The target is a gp53-like domain-containing protein from Pseudomonas fluorescens, possibly just one domain of it.

Target sequence: MAANGWRLDKATGLLEQWGSGFCGAESTSAAIDFPTPFAEVYNCFGNKVTPNNQDNDGNASGALAISATQYQLFNDSFTFGATIHWRALGKAPGY

Starting nanobody (VHH), numbered sequentially: EVQLVESGGGLVQAGGSLRLSCVASGITISSHSLAWYRQPPGNERDWVATIKDDVTLYADSVKGRFTVSRDNAKNTLYLQMNSLEPEDTATYYCWDINSNIWGQGTLVTVSS

Computed backbone of the complex, before any changes:
Amino acid sequence: MAANGWRLDKATGLLEQWGSGFCGAESTSAAIDFPTPFAEVYNCFGNKVTPNNQDNDGNASGALAISATQYQLFNDSFTFGATIHWRALGKAPGY
Amino acid sequence: EVQLVESGGGLVQAGGSLRLSCVASGITISSHSLAWYRQPPGNERDWVATIKDDVTLYADSVKGRFTVSRDNAKNTLYLQMNSLEPEDTATYYCWDINSNIWGQGTLVTVSS
Repeated sequence: MAANGWRLDKATGLLEQWGSGFCGAESTSAAIDFPTPFAEVYNCFGNKVTPNNQDNDGNASGALAISATQYQLFNDSFTFGATIHWRALGKAPGY
Repeated sequence: EVQLVESGGGLVQAGGSLRLSCVASGITISSHSLAWYRQPPGNERDWVATIKDDVTLYADSVKGRFTVSRDNAKNTLYLQMNSLEPEDTATYYCWDINSNIWGQGTLVTVSS
């Protein structure tokens, strides 16, 4: 159903979040809210969707956390925009 | 079409309690991730709480005083606010994270 989601491990306070979004050629997206805030982000990463299991231009793309509440997508492909699948891990608020 | 309508705001004295409601249509709230946010006058919007399934997360500033709950039969999200303080004065919004739809908000004013 939803492209974006989150899950909490109640025993540890580990918060996992995921989603996808489009990022244009040679672009960094505007700041995007995580589905729910982290207290602290441990890791944020993403990958470009490659329908043919090939990436002929070899350009960097991904996601980065810019704060505990927001991330950005980036795509250095000179020619093509891309859908980026991202994931983030961190500490949940109040755990 | 997804719509969220908040209600239950008003004027309350410090130390008091208030329950906000967010009635949803176009979604089934039991299958969605939902949140409460608030915007104090002249300030940026602040996160209050998020709920999905049986898991609720709260901002440190409200934990222990505010409780989120749902009534699935009424398709309604609630925010029970206890021990209110003047800094809780804000317009309170509900947000359906899955559809990225916000309500129009309900004003809560806490007097000292």

All structures and outcomes here are computed predictions, and none comes from an experiment.

## Step 1: L57F

In the starting design, the first baseline, the binder's CDR2 residue L57 rests against target W6, L15 and T36. With L57F, the modelled interaction gets much weaker. No reliable pose emerges, so the cause is unclear, though the larger ring may not fit with these binder neighbours.

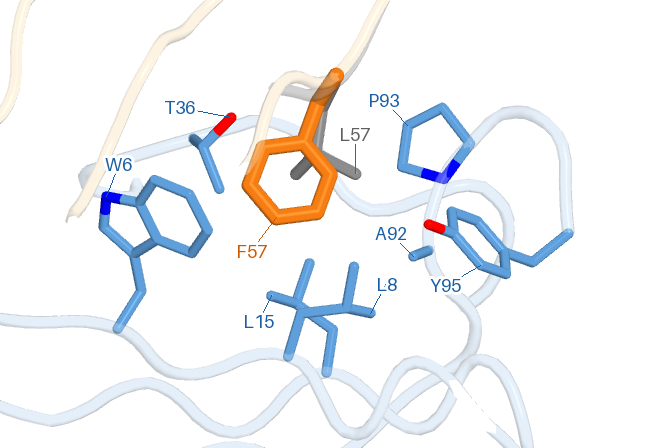
L57F overlaid on the baseline's pose near target W6, L15 and T36, with the old side chain gray, the new one orange and target residues blue. These views use one predicted model apiece and draw its polar contacts as dashes; some don't hold up in repeat predictions, and the text doesn't count them.

## Step 2: S33I/K52M

Binder S33 in CDR1 hydrogen-bonds to target W6, while binder K52 in CDR2 lies against W6 and bonds to its backbone. The pair of swaps is predicted to impair binding. The variant cannot be placed with confidence. Both new side chains lack hydrogen-bond donors, which may matter in this setting.

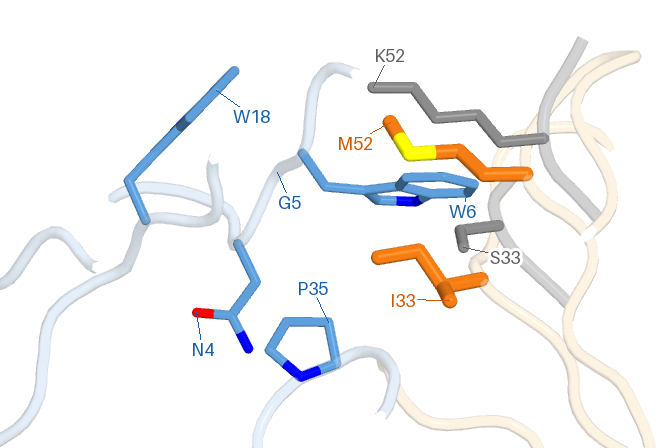
S33I/K52M near target N4, W6 and P35.

## Step 3: V55Y

The binder's V55, in CDR2, sits against target W6 and L8. V55Y is far inferior by the score. There is no dependable pose to inspect, but tyrosine may be too bulky for the space that valine fills.

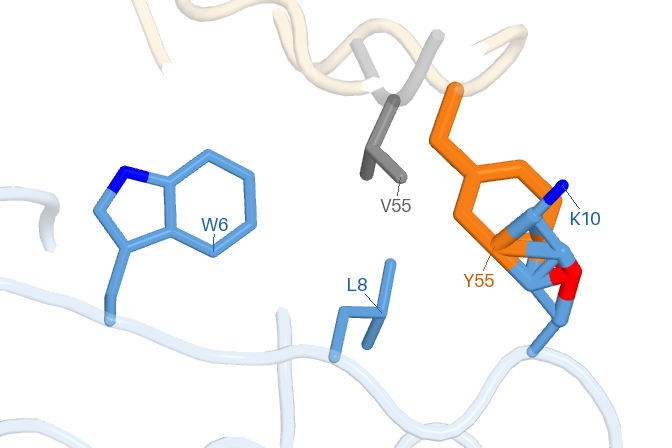
V55Y beside target W6, L8 and K10.

## Step 4: K52M/L57F

This step combines two earlier swaps. Binder K52 contacts target W6, and binder L57 contacts W6, L15 and T36. The variant is predicted to bind more tightly and becomes the baseline.

M52 lies against target W6, P35 and T36, and F57 reaches L8, T36, P93 and Y95. Binder T56 gains a backbone hydrogen bond to target Y95, and binder D53 and W95 meet target W6 and D33, respectively. The binder loses its S33 hydrogen bond and T50 contact with target W6, along with its V55 contact with L8. Since L57F alone was predicted to be harmful, the ring seems to need M52, perhaps because the two nonpolar side chains allow a different seating.

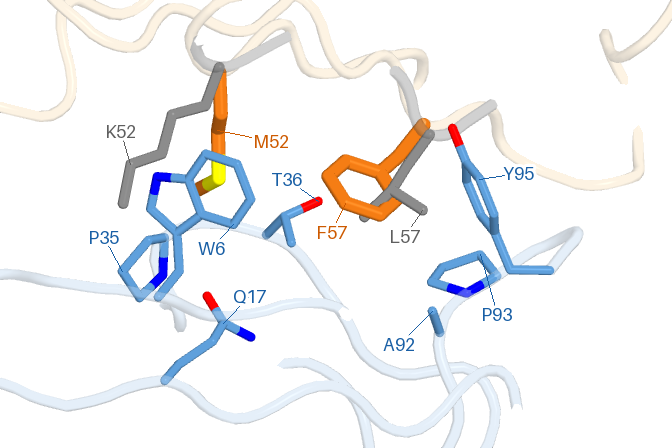
K52M/L57F among target W6, P35, T36, P93 and Y95.

## Step 5: D53I/F57Y

In CDR2, binder D53 leans on target W6, and binder F57 on L8, T36, P93 and Y95. These swaps are predicted to be very harmful, and no trustworthy pose results. Tyrosine might bury an unpaired hydroxyl, or isoleucine might strain the loop, but the step cannot separate the two.

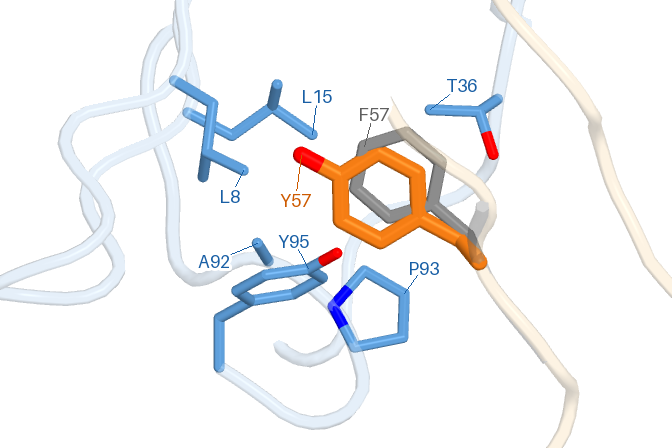
F57Y overlaid on the baseline's pose, near target L8, T36, P93 and Y95.

## Step 6: D53G/W95R

Binder D53 touches target W6, and binder W95, in CDR3, touches target D33. The double swap is superior by the score and is carried forward.

G53 only grazes target W6, R95 only grazes target D33, F34 and P35, and binder M52 loses its contact with P35. These contacts do not explain the gain. A positive charge may suit the acidic target D33, or glycine may relax CDR2.

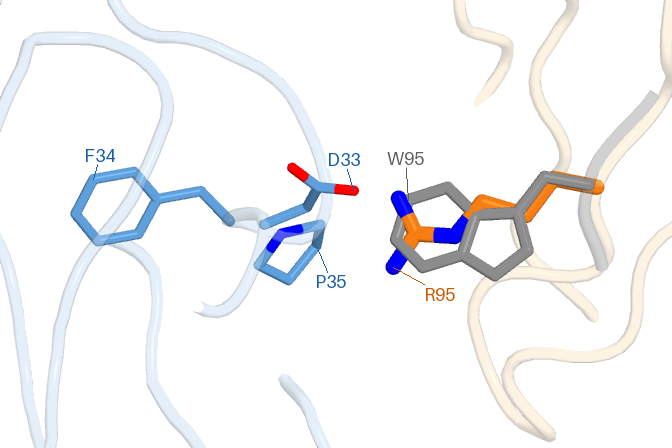
W95R beside target D33, F34 and P35.

## Step 7: F57L/R95W

Both swaps restore starting residues. Binder F57 spans target L8, T36, A92, P93 and Y95, while binder R95 sits loosely by target D33, F34 and P35. The variant is predicted to bind far more weakly and has no convincing pose. Losing the ring's broad contact is a plausible cause, though R95W may contribute.

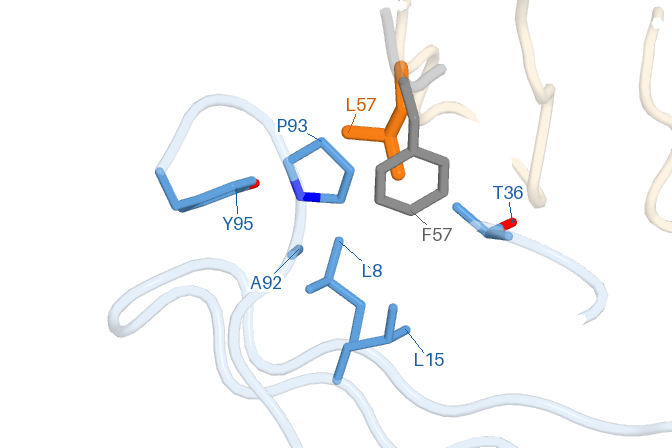
F57L near target L8, T36, A92, P93 and Y95.

## Step 8: V55T/F57I

Binder V55 touches target W6 and L8 in this baseline, next to the patch under binder F57. The modelled interaction becomes much weaker with the two swaps.

T55 contacts target L8 and K10, and I57 keeps only T36. Binder M52 loses target T36, and binder T56 loses its bond to target Y95. A branched aliphatic side chain probably cannot cover what the flat ring covers, although the more polar T55 may share the blame.

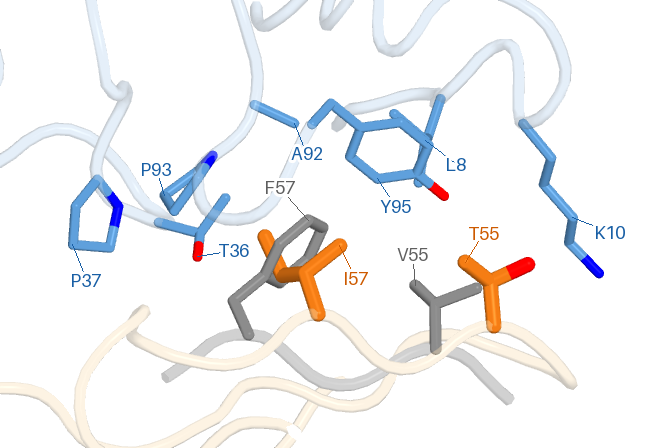
V55T/F57I among target L8, K10, T36, P93 and Y95.

## Step 9: S33I

By now the binder's S33 only brushes target W6. S33I, tried alone, is predicted to improve binding and joins the baseline.

I33 nestles against target W6 and P35, and binder F57 adds L15. The salt bridge to target D33 passes from binder R45 to binder R95. With the serine's hydrogen bond already gone, a nonpolar side chain likely makes better use of the tryptophan and proline rings. The same swap was part of an inferior pair in step 2, so context appears to matter.

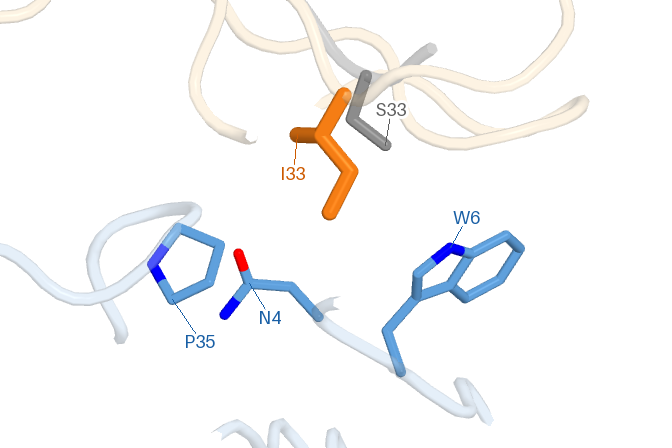
S33I beside target N4, W6 and P35.

## Step 10: I33N/F57L

Binder I33 contacts target W6 and P35, and binder F57 covers L8, L15, T36, A92, P93 and Y95. The result is far inferior by the score.

N33 retains only target W6, and L57 only T36. Binder T56 again loses its bond to target Y95, while binder K63 comes to rest against G94. Both swaps give up nonpolar contact, and either could account for the drop.

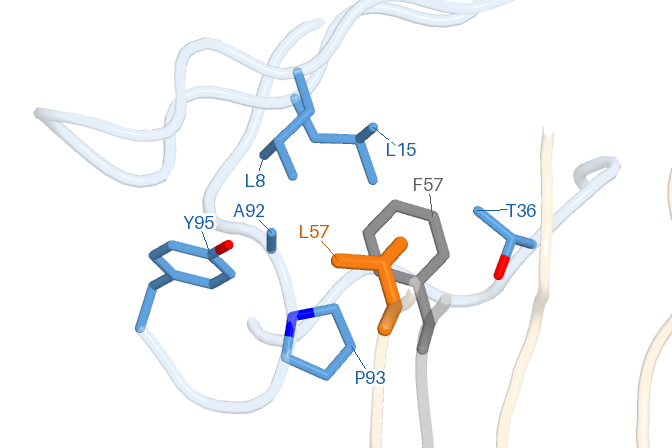
F57L near target L8, L15, T36, P93 and Y95.

## Step 11: T50G/T56E

In CDR2, binder T50 presses against target T36 and hydrogen-bonds to it, and binder T56 makes its backbone bond to target Y95. The pair is predicted to impair binding severely, leaving no reliable pose. Glycine removes the side chain that meets T36. Glutamate could in principle keep a backbone bond, so T50G is the likelier culprit, but neither is tested alone.

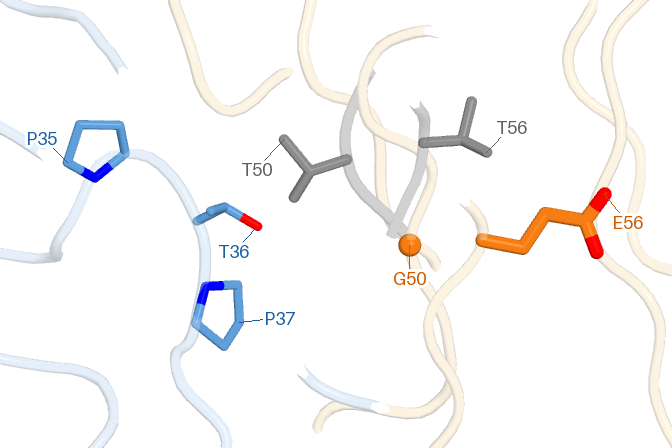
T50G/T56E, with target P35, T36 and P37.

## Step 12: I33H/F57A

Binder I33 lies on target W6 and P35, and binder F57 on the patch around L8 and P93. This variant is predicted to bind much more weakly, and its placement is uncertain. Alanine presumably leaves the patch uncovered, and the more polar histidine may be a poor substitute for isoleucine.

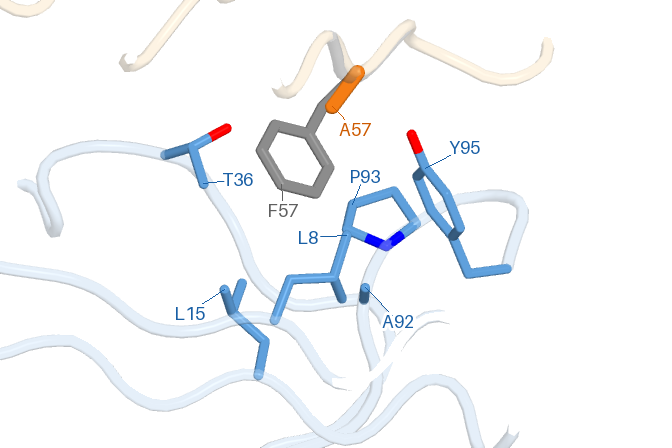
F57A overlaid on the baseline's pose, near target L8, L15, P93 and Y95.

## Step 13: T50K/N98G

Binder T50 pairs with target T36, whereas binder N98 in CDR3 hardly reaches target N4. The swaps are predicted to be very harmful, with no credible pose. A long, charged lysine probably fits badly in the threonine's place, though glycine could also loosen CDR3.

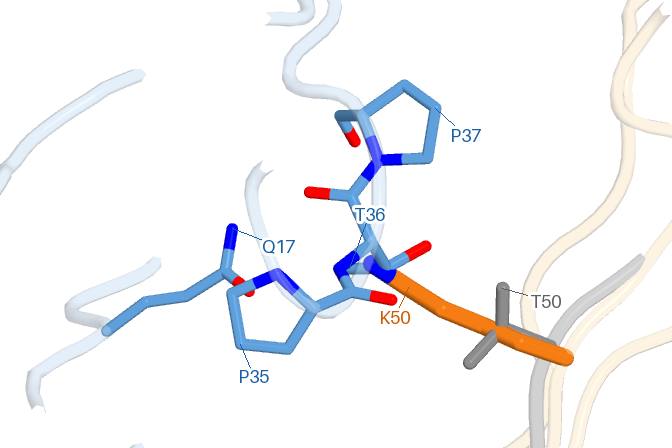
T50K overlaid on the baseline's pose, near target Q17, P35, T36 and P37.

## Step 14: G53H/I97F

Binder G53 skims target W6, and binder I97 in CDR3 rests on P35. The variant is about level by the score, so the baseline stays.

H53 contacts target W6, and F97 lies on F34 and P35 with a backbone hydrogen bond to N4. Binder I33 also reaches N4, and binder T50 shifts its hydrogen bond from target T36 to the P35 backbone. Binder W47 and V55 lose target P93 and L8, respectively. The gains and losses appear to cancel.

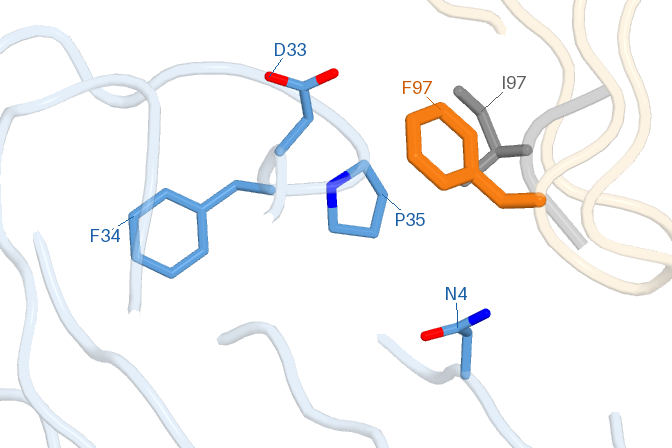
I97F beside target N4, D33, F34 and P35.

## Step 15: S99N

The binder's S99, in CDR3, has no lasting contact with the target. S99N is predicted to be harmless but no help, and is not kept. N99 makes no steady contact either, which likely explains the lack of change.

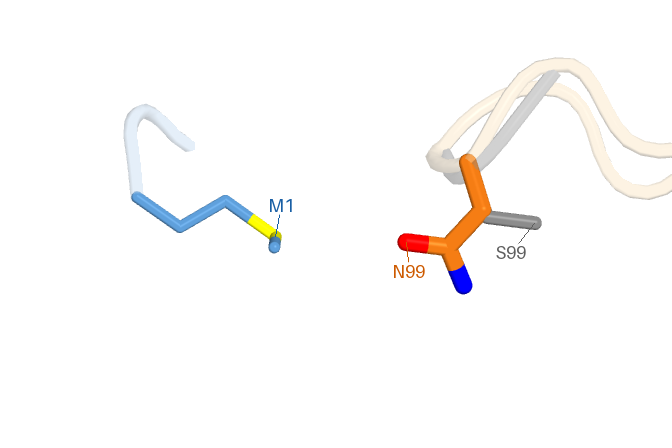
S99N, with target M1.

## Step 16: T50Q

This swap changes only binder T50, the partner of target T36. The modelled interaction gets far weaker, and no dependable pose is found. Glutamine can also form hydrogen bonds, so polarity alone seems insufficient. Together with the glycine and lysine variants, this suggests a need for threonine's compact shape and closely held hydroxyl.

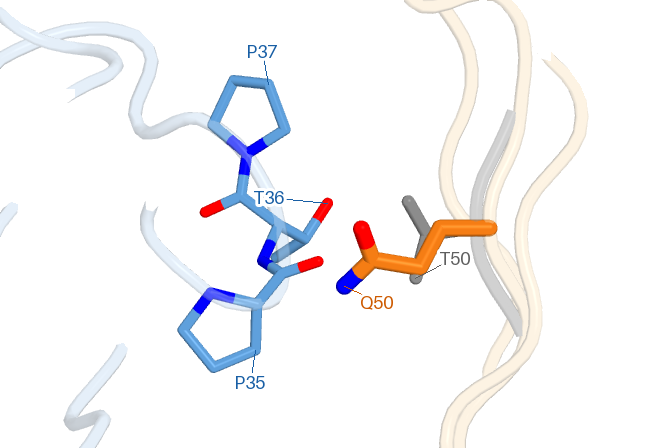
T50Q overlaid on the baseline's pose, near target P35, T36 and P37.

## Step 17: F57V

Binder F57 touches target L8, L15, T36, A92, P93 and Y95. F57V on its own is predicted to impair binding greatly.

V57 reaches only target P93, and binder T56 loses its bond to target Y95, as it did with isoleucine and leucine. The ring probably both fills the patch and helps hold the neighbouring backbone in position.

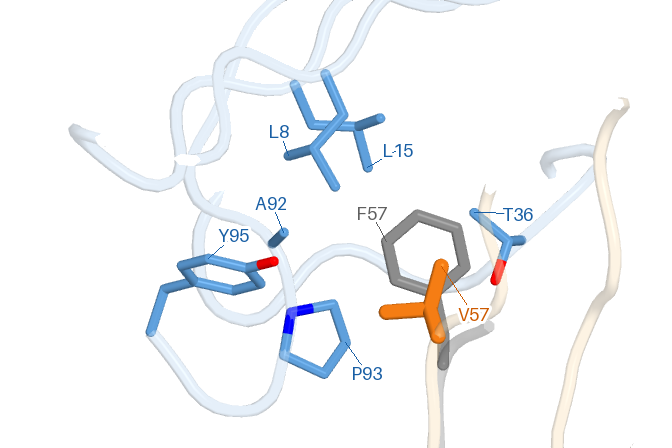
F57V near target L8, L15, T36, P93 and Y95.

## Step 18: M52I/N98F

Binder M52 lies along target W6, P35 and T36, and binder N98 is in faint contact with N4. The pair is much inferior by the score.

I52 keeps target W6 and T36 but misses P35, and F98 settles against N4. Binder I33 loses target W6, and binder V55 loses L8. The shorter, branched isoleucine may disturb the packing that flexible methionine allows, though N98F cannot be ruled out.

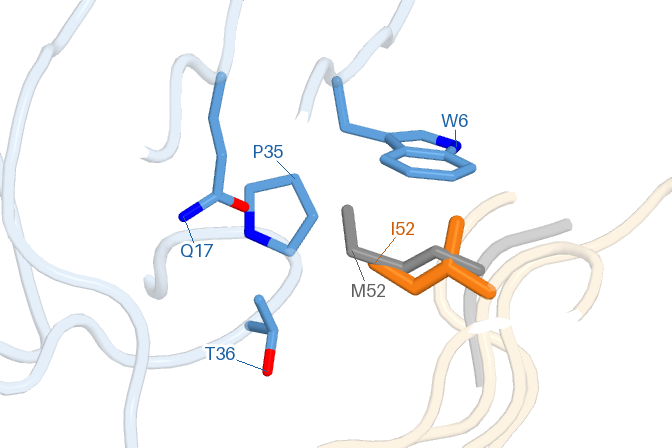
M52I among target W6, Q17, P35 and T36.

## What the predictions favor

The best design is the baseline from step 9, carrying S33I/K52M/D53G/L57F/W95R. It is predicted to bind far more tightly than the start, with moderate confidence in the modelled interface.

Final sequence: EVQLVESGGGLVQAGGSLRLSCVASGITISSHILAWYRQPPGNERDWVATIMGDVTFYADSVKGRFTVSRDNAKNTLYLQMNSLEPEDTATYYCRDINSNIWGQGTLVTVSS

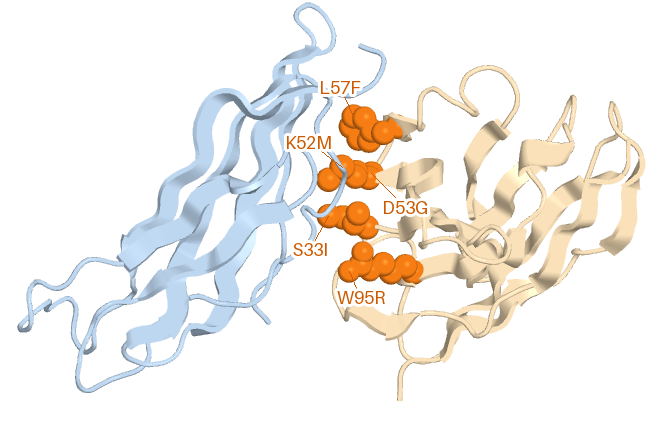
The final complex, with the target pale blue, the binder pale orange and side chains that differ from the start as orange spheres.

The predictions favor nonpolar coverage of this target, mainly from CDR2. Binder F57 covers target L8, L15, T36, A92, P93 and Y95, and appears to work in partnership with a flexible M52 on target W6, P35 and T36. Binder I33 adds hydrophobic contact with W6 and P35, and a compact V55 meets L8. Binder I97 rests on target P35, and framework W47 on P37 and P93.

A few polar contacts accompany this packing. Binder T50 hydrogen-bonds to target T36, binder T56 makes a backbone bond to target Y95, and binder K63 bonds to the backbone of target G94. Binder R95 forms a salt bridge with target D33, though its benefit is never separated from that of G53.

The predictions argue against replacing binder T50, putting a bulky tyrosine at 55, or shrinking F57 once M52 is present. Binder positions 53, 97 and 99 tolerate some change, but extra contacts seem to bring little when they displace existing ones.